Student: An arginine in a loop of the mercuric resistance operon regulatory protein, from Alphaproteobacteria, touches both helix 1 and helix 3 of a 78-residue minibinder. What surrounds it?

The target: MIAIGEASRRSGVGIETIRYYEREGVVPRPVRAANNRRLYSEDDVGRLRFLKRCRDLGFPLADAKALLELSHRDDDECQSVKTIAERHTAKVREKIEELQRLEAALAELTRNCSDGNVSCPMLNRLSR

The starting binder: MDFENLSEDELDELFDEVFAAEFAAEQGNLEEPREFYDLLSSLSPENMERLAEYFESEGISREEFRGYVDFFVDRFGQ

Co-folded model of the target and the binder:
């Protein structure tokens, strides 16, 4: 059992987010020590880390919670997981296209800078 | 909150309020974080030290604690 600060460091989830998840029922409330300090198990950290990975992949919190709950169920829930993942994959593909357009725009700006301009157009565009 | 010595329950409430107010501010909600900043700024130096010690007992360094205080000062300090 570890304190909330260590749970945050090991899971990668900020303490304010851990407290929010607990208030909203996304994760269970922690066990309290005799001195009323919060105690977290390895399973608690594992749930937080799972949610962190889902969030890093861009899943909305509701989907991350649904995936966490499904991870503790039998094979009958596999289609639900597939549906959530496929919907999110489509959104990720759209973002990849946007980032590719941004990459091309930045390459063009960088090329324009090397054409002998005194000031850097890329910095002027970014500084606003 | 009185300027008397804070109880363990009051410290636990303040601990939770720091993170609730920080989360609300990150969502664009400014009323609750402003009310909490006013409360935090009213604490005596002794009670602020007690709060810092409470944070350490929860595994949060004094440097991290100062970062949370600075978050509110930067947004609501005038």
């Amino acid at each position: 059992m570890i304190a909330i600060g260590e749970a945050s460091r090991r899971s990668g989830v900020g303490i304010e987010t851990i407290r929010y998840y607990e208030r909203e029922g996304v994760v269970p409330r922690p066990v309290r020590a005799a001195n009323n300090r919060r105690l977290y198990s390895e399973d608690d950290v594992g749930r937080l880390r799972f949610l962190k990975r889902c969030r890093d992949l861009g899943f909305p919190l509701a989907d991350a919670k649904a995936l966490l709950e499904l991870s503790h169920r039998d094979d009958d829930e596999c289609q639900s997981v597939k549906t959530i993942a496929e919907r999110h994959t489509a959104k990720v593909r759209e973002k990849i296209e946007e980032l590719q357009r941004l990459e091309a725009a930045l390459a063009e700006l960088t090329r324009n800078c090397s054409d002998g301009n005194v000031s850097c157009p890329m910095l002027n565009r970014l500084s606003r | 909150m009185d300027f008397e010595n804070l109880s363990e329950d009051e410290l636990d409430e303040l601990f939770d309020e720091v993170f609730a107010a920080e989360f609300a501010a990150e969502q664009g909600n400014l009323e609750e974080p402003r009310e909490f900043y006013d409360l935090l700024s009213s604490l005596s130096p002794e009670n602020m030290e007690r709060l810092a010690e409470y944070f350490e007992s929860e595994g949060i360094s004094r440097e991290e604690f100062r970062g949370y205080v600075d978050f509110f000062v930067d947004r609501f300090g005038q």

Tutor: That is target Arg38, in a site rich in arginines, with Ile15, Glu16 and Tyr20 on a nearby target helix. Every structure and outcome here is computed, not measured.

Student: Binder Glu58, in helix 3, salt-bridges target Arg38, and loop residue Ile60 touches target Ile15. Does Glu58Tyr+Ile60Glu enhance predicted binding?

Tutor: No, it is greatly diminished, with no reliable pose. Losing the salt bridge or placing charge beside a hydrocarbon side chain could each be responsible.

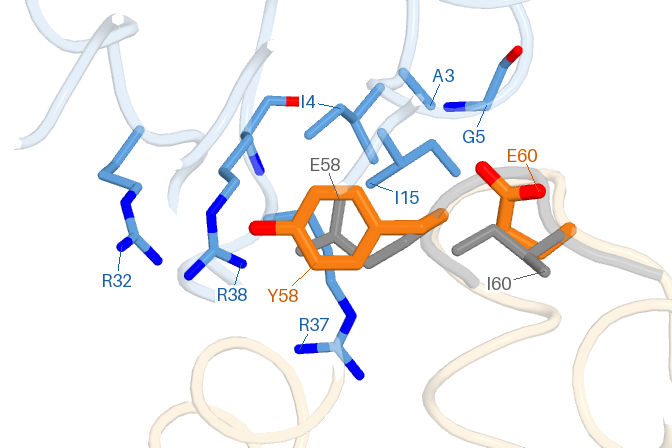
Glu58Tyr+Ile60Glu overlaid on the parent pose, with old side chains gray, new ones orange and target residues, including Ile15 and Arg38, blue. In every panel, a dashed line is a polar contact in that particular model; some don't hold up in repeat predictions, and the text doesn't count them.

Student: Binder Phe23, in helix 1, rests against target Tyr20. Which is predicted to bind more tightly, Phe23Leu or the parent sequence?

Tutor: The parent, by far. The variant finds no convincing placement, perhaps because leucine lacks a broad aromatic face.

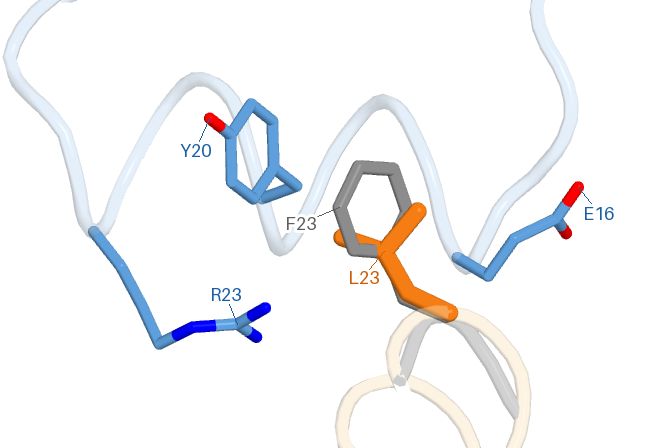
Phe23Leu overlaid on the parent pose, near target Tyr20.

Student: A turn earlier, binder Phe19 contacts target Ile15, Glu16 and Arg19. How does Phe19Met stack up?

Tutor: Ahead in predicted binding, so it becomes the parent sequence. Methionine keeps those partners, while binder Phe15 gains target Arg19 and binder Phe23 gains target Thr17. A slimmer side chain may let the helix settle closer.

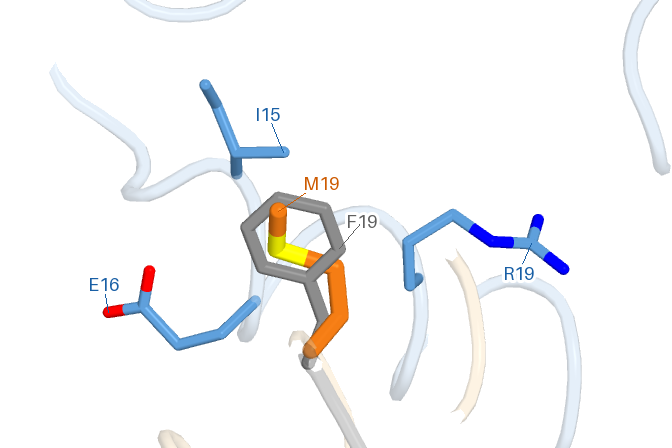
Phe19Met beside target Ile15, Glu16 and Arg19.

Student: Met19Lys+Glu64Asp alters that methionine and, in helix 4, the salt-bridge partner of target Arg9. Is predicted affinity intact?

Tutor: No, it drops steeply, and the docking is uncertain. Lysine brings charge to a nonpolar contact, and aspartate shortens the reach; either could matter.

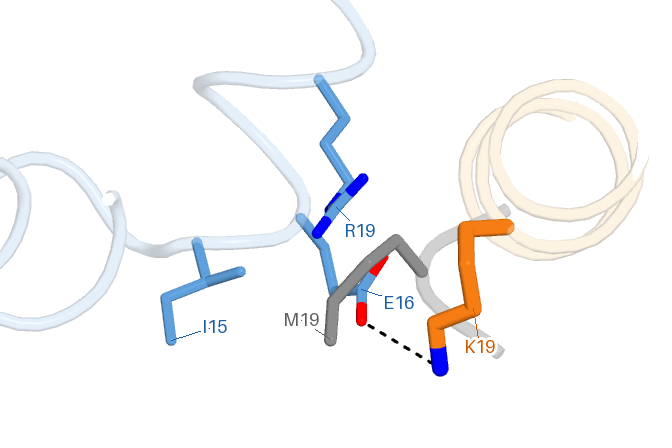
Met19Lys near target Ile15, Glu16 and Arg19.

Student: Binder Asp16 in helix 1 pairs with target Arg19 and Arg38, and Tyr54 in helix 3 touches target Arg37. Is modelled binding enhanced by Asp16Tyr+Tyr54Phe?

Tutor: No, much diminished, without a dependable pose. Removing an acid between arginines seems costlier than removing a hydroxyl, but neither mutation is isolated.

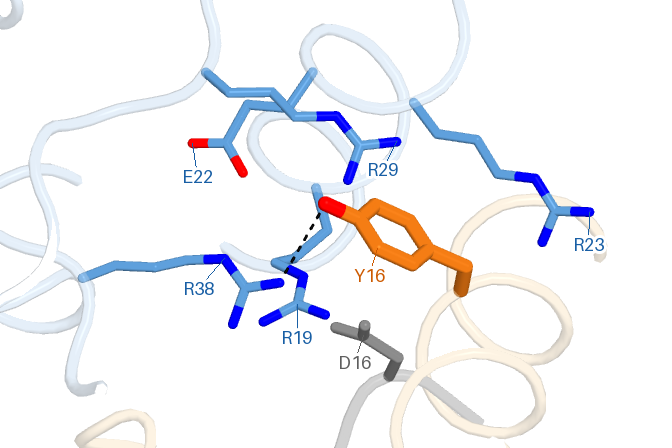
Asp16Tyr with target Arg19, Arg23 and Arg38.

Student: Binder Glu8 pairs with target Arg37, Asp12 with target Arg32 and Arg38, and Glu58 with Arg38 too, while Glu26 sits against target Glu16. Which should bind more tightly, Glu8Ala+Asp12Arg+Glu26Ile+Glu58Arg or the parent?

Tutor: The parent, by a wide predicted margin. No credible complex emerges, plausibly because arginines now face arginines.

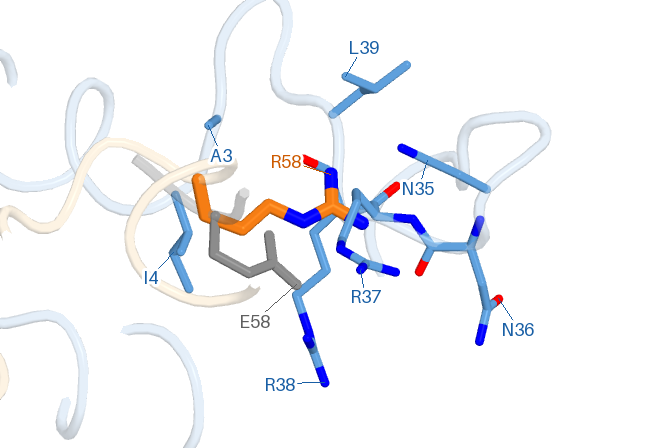
Glu58Arg overlaid on the parent pose, near target Arg37 and Arg38.

Student: Where does Asp12Trp alone stand, replacing the helix 1 partner of target Arg32 and Arg38?

Tutor: Far behind in the prediction, with its placement unresolved. Tryptophan is bulky and cannot form salt bridges, which probably explains the loss.

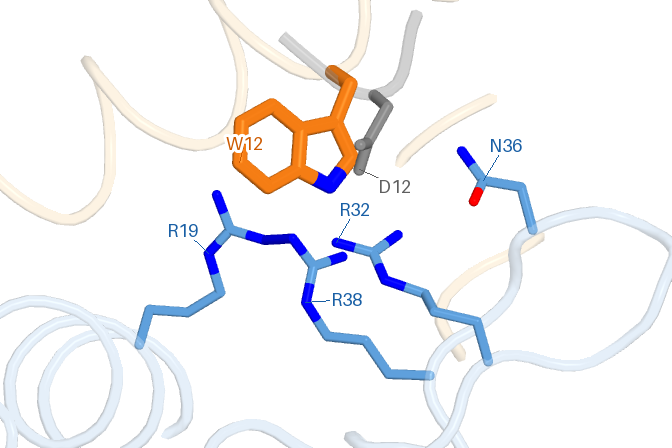
Asp12Trp near target Arg32, Asn36 and Arg38.

Student: In helix 1, binder Ala20 grazes target Arg23, and binder Glu22 contacts target Glu16. Does Ala20Met+Glu22Val leave predicted affinity intact?

Tutor: It actually increases, and both mutations carry forward. Met20 reaches target Arg19, Tyr20 and Arg23, Val22 still touches target Glu16, and binder Asp16 gains a salt bridge to Arg23. Filling space and removing an acid beside an acid may both help.

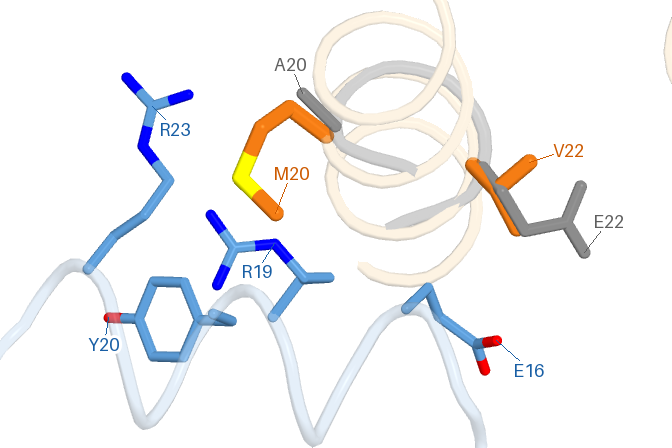
Ala20Met+Glu22Val facing target Glu16, Arg19, Tyr20 and Arg23.

Student: Binder Phe23 now covers target Glu16, Thr17 and Tyr20, and Glu64 still pairs with target Arg9. Does Phe23Pro+Glu64Asp enhance computed binding?

Tutor: No, it falls sharply, leaving no trustworthy pose. Proline removes the aromatic ring and tends to disrupt helices, though the shorter acid may contribute.

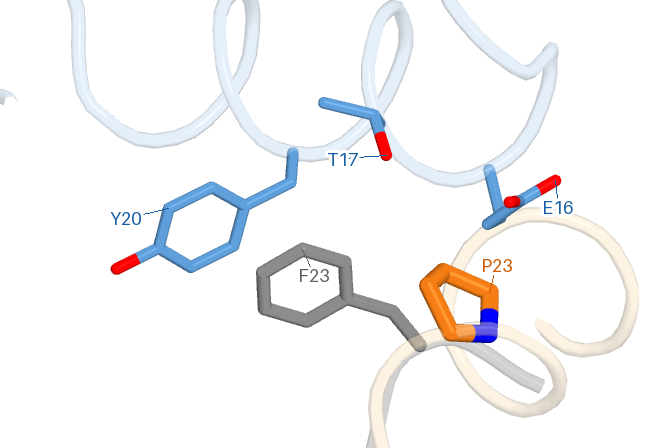
Phe23Pro overlaid on the parent pose, beside target Glu16, Thr17 and Tyr20.

Student: Phe23Trp+Ser57Trp replaces that same ring and a helix 3 serine hydrogen-bonded to target Arg37. Which is modelled as tighter, variant or parent?

Tutor: The parent. Trp23 misses target Thr17. Trp57 touches target Asn35 and Arg37, but binder Glu8, Tyr54 and Glu58 all lose Arg37, suggesting that the bulk displaces existing contacts.

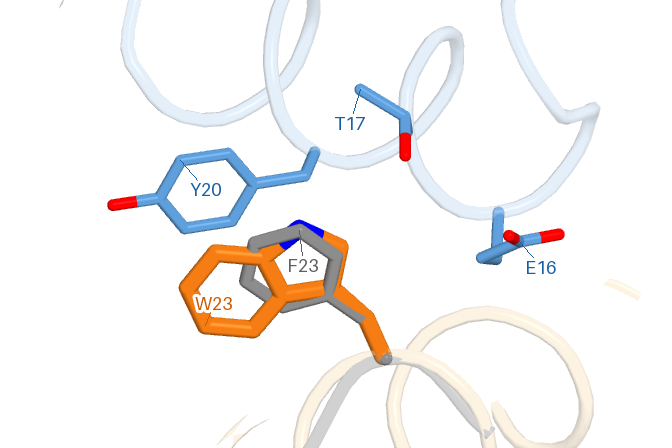
Phe23Trp beside target Glu16, Thr17 and Tyr20.

Student: How does Met19Leu compare, where methionine meets target Ile15, Glu16 and Arg19?

Tutor: Roughly level in predicted binding, so methionine stays. Leucine keeps the same partners, suggesting that a medium-sized nonpolar side chain suffices.

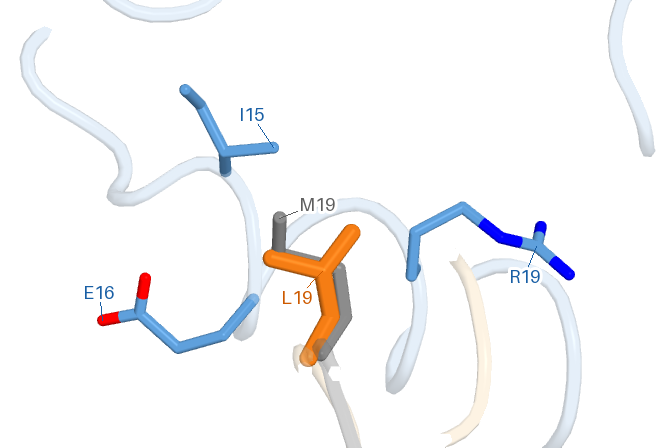
Met19Leu against target Ile15, Glu16 and Arg19.

Student: Binder Phe15 lies against target Arg19 and Arg38, Met20 against target Arg19, Tyr20 and Arg23, and Glu58 and Glu64 pair with target Arg38 and Arg9. Does predicted affinity survive Phe15Tyr+Met20Glu+Glu58Asn+Glu64Leu?

Tutor: No, it plunges, and the arrangement is unclear. Salt bridges disappear while nonpolar contacts turn more polar, so no single cause can be assigned.

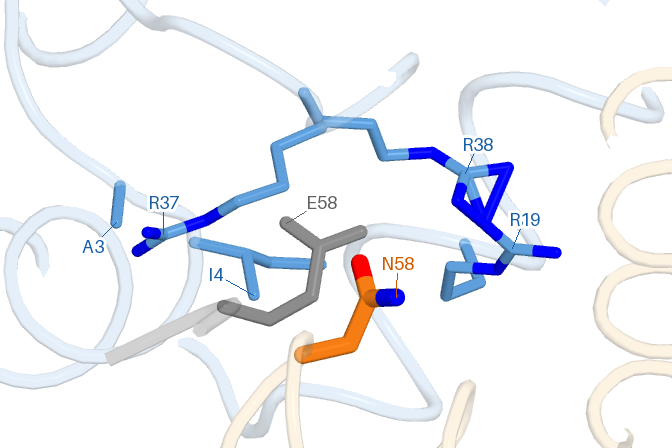
Glu58Asn near target Ile4, Arg37 and Arg38.

Student: Binder Asp16 pairs with target Arg19 and Arg23, Met19 and Ile60 share target Ile15, and Phe23 covers target Tyr20. Is predicted binding enhanced by Asp16Glu+Met19Ala+Phe23Ser+Ile60Asp?

Tutor: No, severely diminished, with no settled pose. Stripping so much hydrophobic surface is a likely reason.

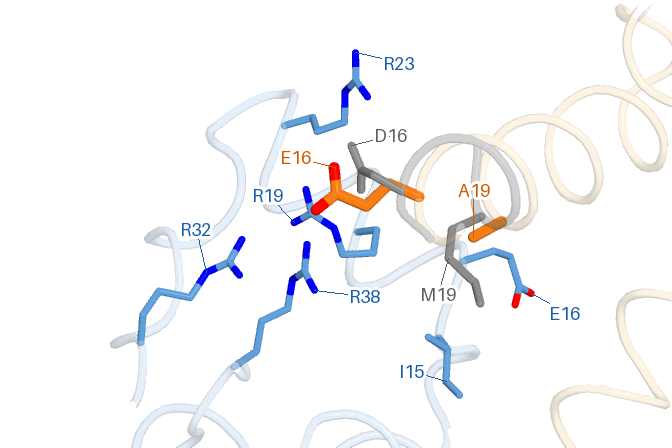
Asp16Glu+Met19Ala overlaid on the parent pose, near target Ile15, Arg19 and Arg23.

Student: Take Met19Lys alone, at the contact with target Ile15, Glu16 and Arg19. Which is expected to bind more tightly, this or the parent?

Tutor: The parent, by far; the variant cannot be placed reliably. So lysine is damaging without Glu64Asp. Although target Glu16 offers an opposite charge, Ile15 and Arg19 probably make this spot inhospitable.

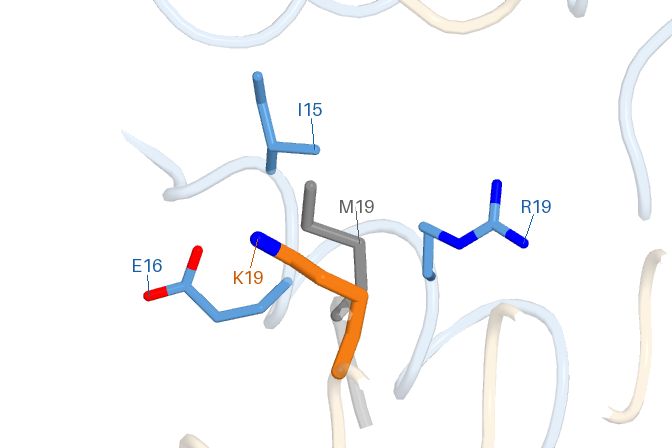
Met19Lys alongside target Ile15, Glu16 and Arg19.

Student: Binder Val18 in helix 1 has no steady partner, Phe23 covers target Glu16, Thr17 and Tyr20, and Tyr54 and Ser57 touch target Arg37. How does Val18Met+Phe23Tyr+Tyr54Lys+Ser57Asp stack up?

Tutor: Ahead in the prediction, making it the parent sequence. Tyr23 keeps the ring's partners, Met18 makes no steady contact, and Asp57 only brushes target Ala3 and Arg37. Lys54 approaches like charges on target Arg32 and Arg38, and binder Glu8 loses its salt bridge. These contacts don't explain the gain.

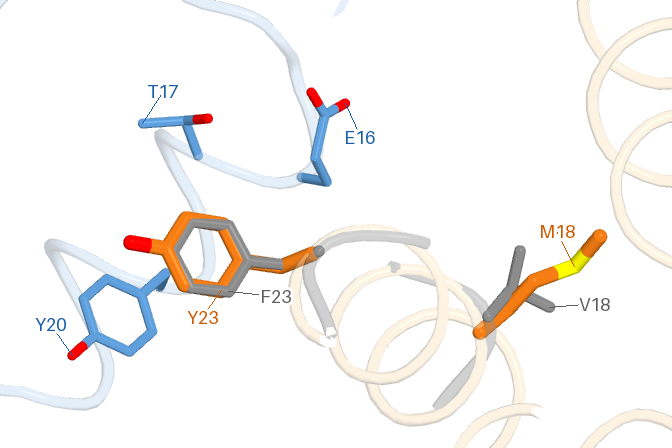
Phe23Tyr+Val18Met, with target Glu16, Thr17 and Tyr20.

Student: In this parent, binder Asp12 still pairs with target Arg32 and Arg38. Does Asp12Trp leave predicted affinity intact?

Tutor: No, it drops, though less drastically than before. Trp12 lies against target Asn36 and Arg37, and binder Phe15 loses Arg38. Binder Asp16 picks up Arg38, apparently too little to replace the lost salt bridges.

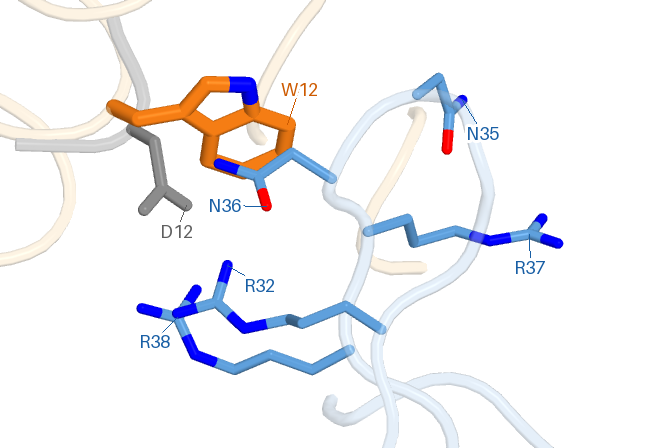
Asp12Trp among target Arg32, Asn36, Arg37 and Arg38.

Student: Binder Glu26 sits against the like-charged target Glu16, and Ile60 contacts target Ile15. Does Glu26Lys+Ile60Val enhance predicted binding?

Tutor: No, it is essentially unaltered, and the parent stays. Lys26 forms a salt bridge with target Glu16, while Val60 scarcely reaches Ile15. A gain and a loss may cancel, or both may be minor.

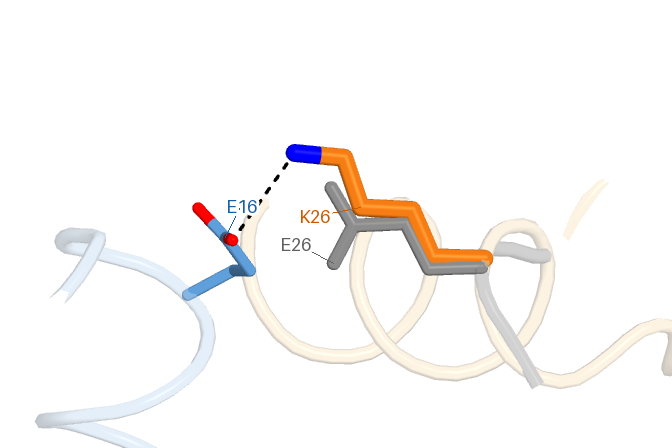
Glu26Lys beside target Glu16.

Student: Which design comes out best overall?

Tutor: The one carrying Val18Met+Phe19Met+Ala20Met+Glu22Val+Phe23Tyr+Tyr54Lys+Ser57Asp. It is predicted to bind far better than the starting binder, with a confidently modelled interface.

Its sequence: MDFENLSEDELDELFDEMMMAVYAAEQGNLEEPREFYDLLSSLSPENMERLAEKFEDEGISREEFRGYVDFFVDRFGQ

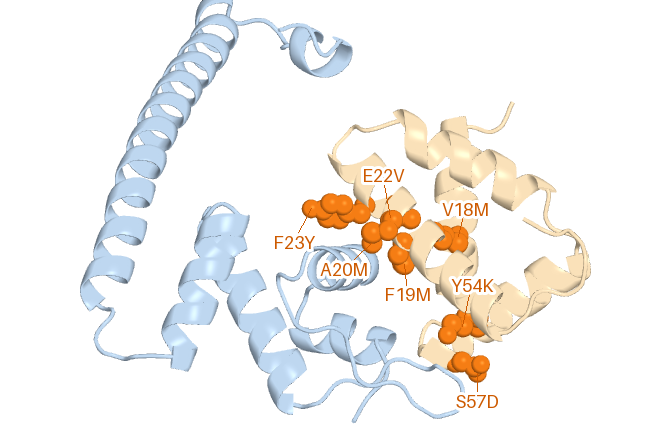
The final complex, target pale blue and binder pale orange, with side chains that differ from the start as orange spheres.

Student: What does this target want from a binder?

Tutor: The predictions favor a hydrophobic face on helix 1, flanked by acids that meet the target's arginines. Single mutations give the firmest evidence: methionine or leucine at binder position 19 against target Ile15, a ring at 23 against target Tyr20, and aspartate at 12 for target Arg32 and Arg38. Phenylalanine and tyrosine both appear to suit 23.

Less directly, they support binder Met20 and Val22, and keeping Phe15, Ile60 and the acids Asp16, Glu58 and Glu64, which pair with target Arg19, Arg38 and Arg9 respectively. Glu58 also makes backbone hydrogen bonds to target Ile4 and Gly5.

They disfavor lysine at binder position 19, leucine at 23, tryptophan at 12, paired tryptophans at 23 and 57, and combinations that strip away the acids or the hydrophobic face.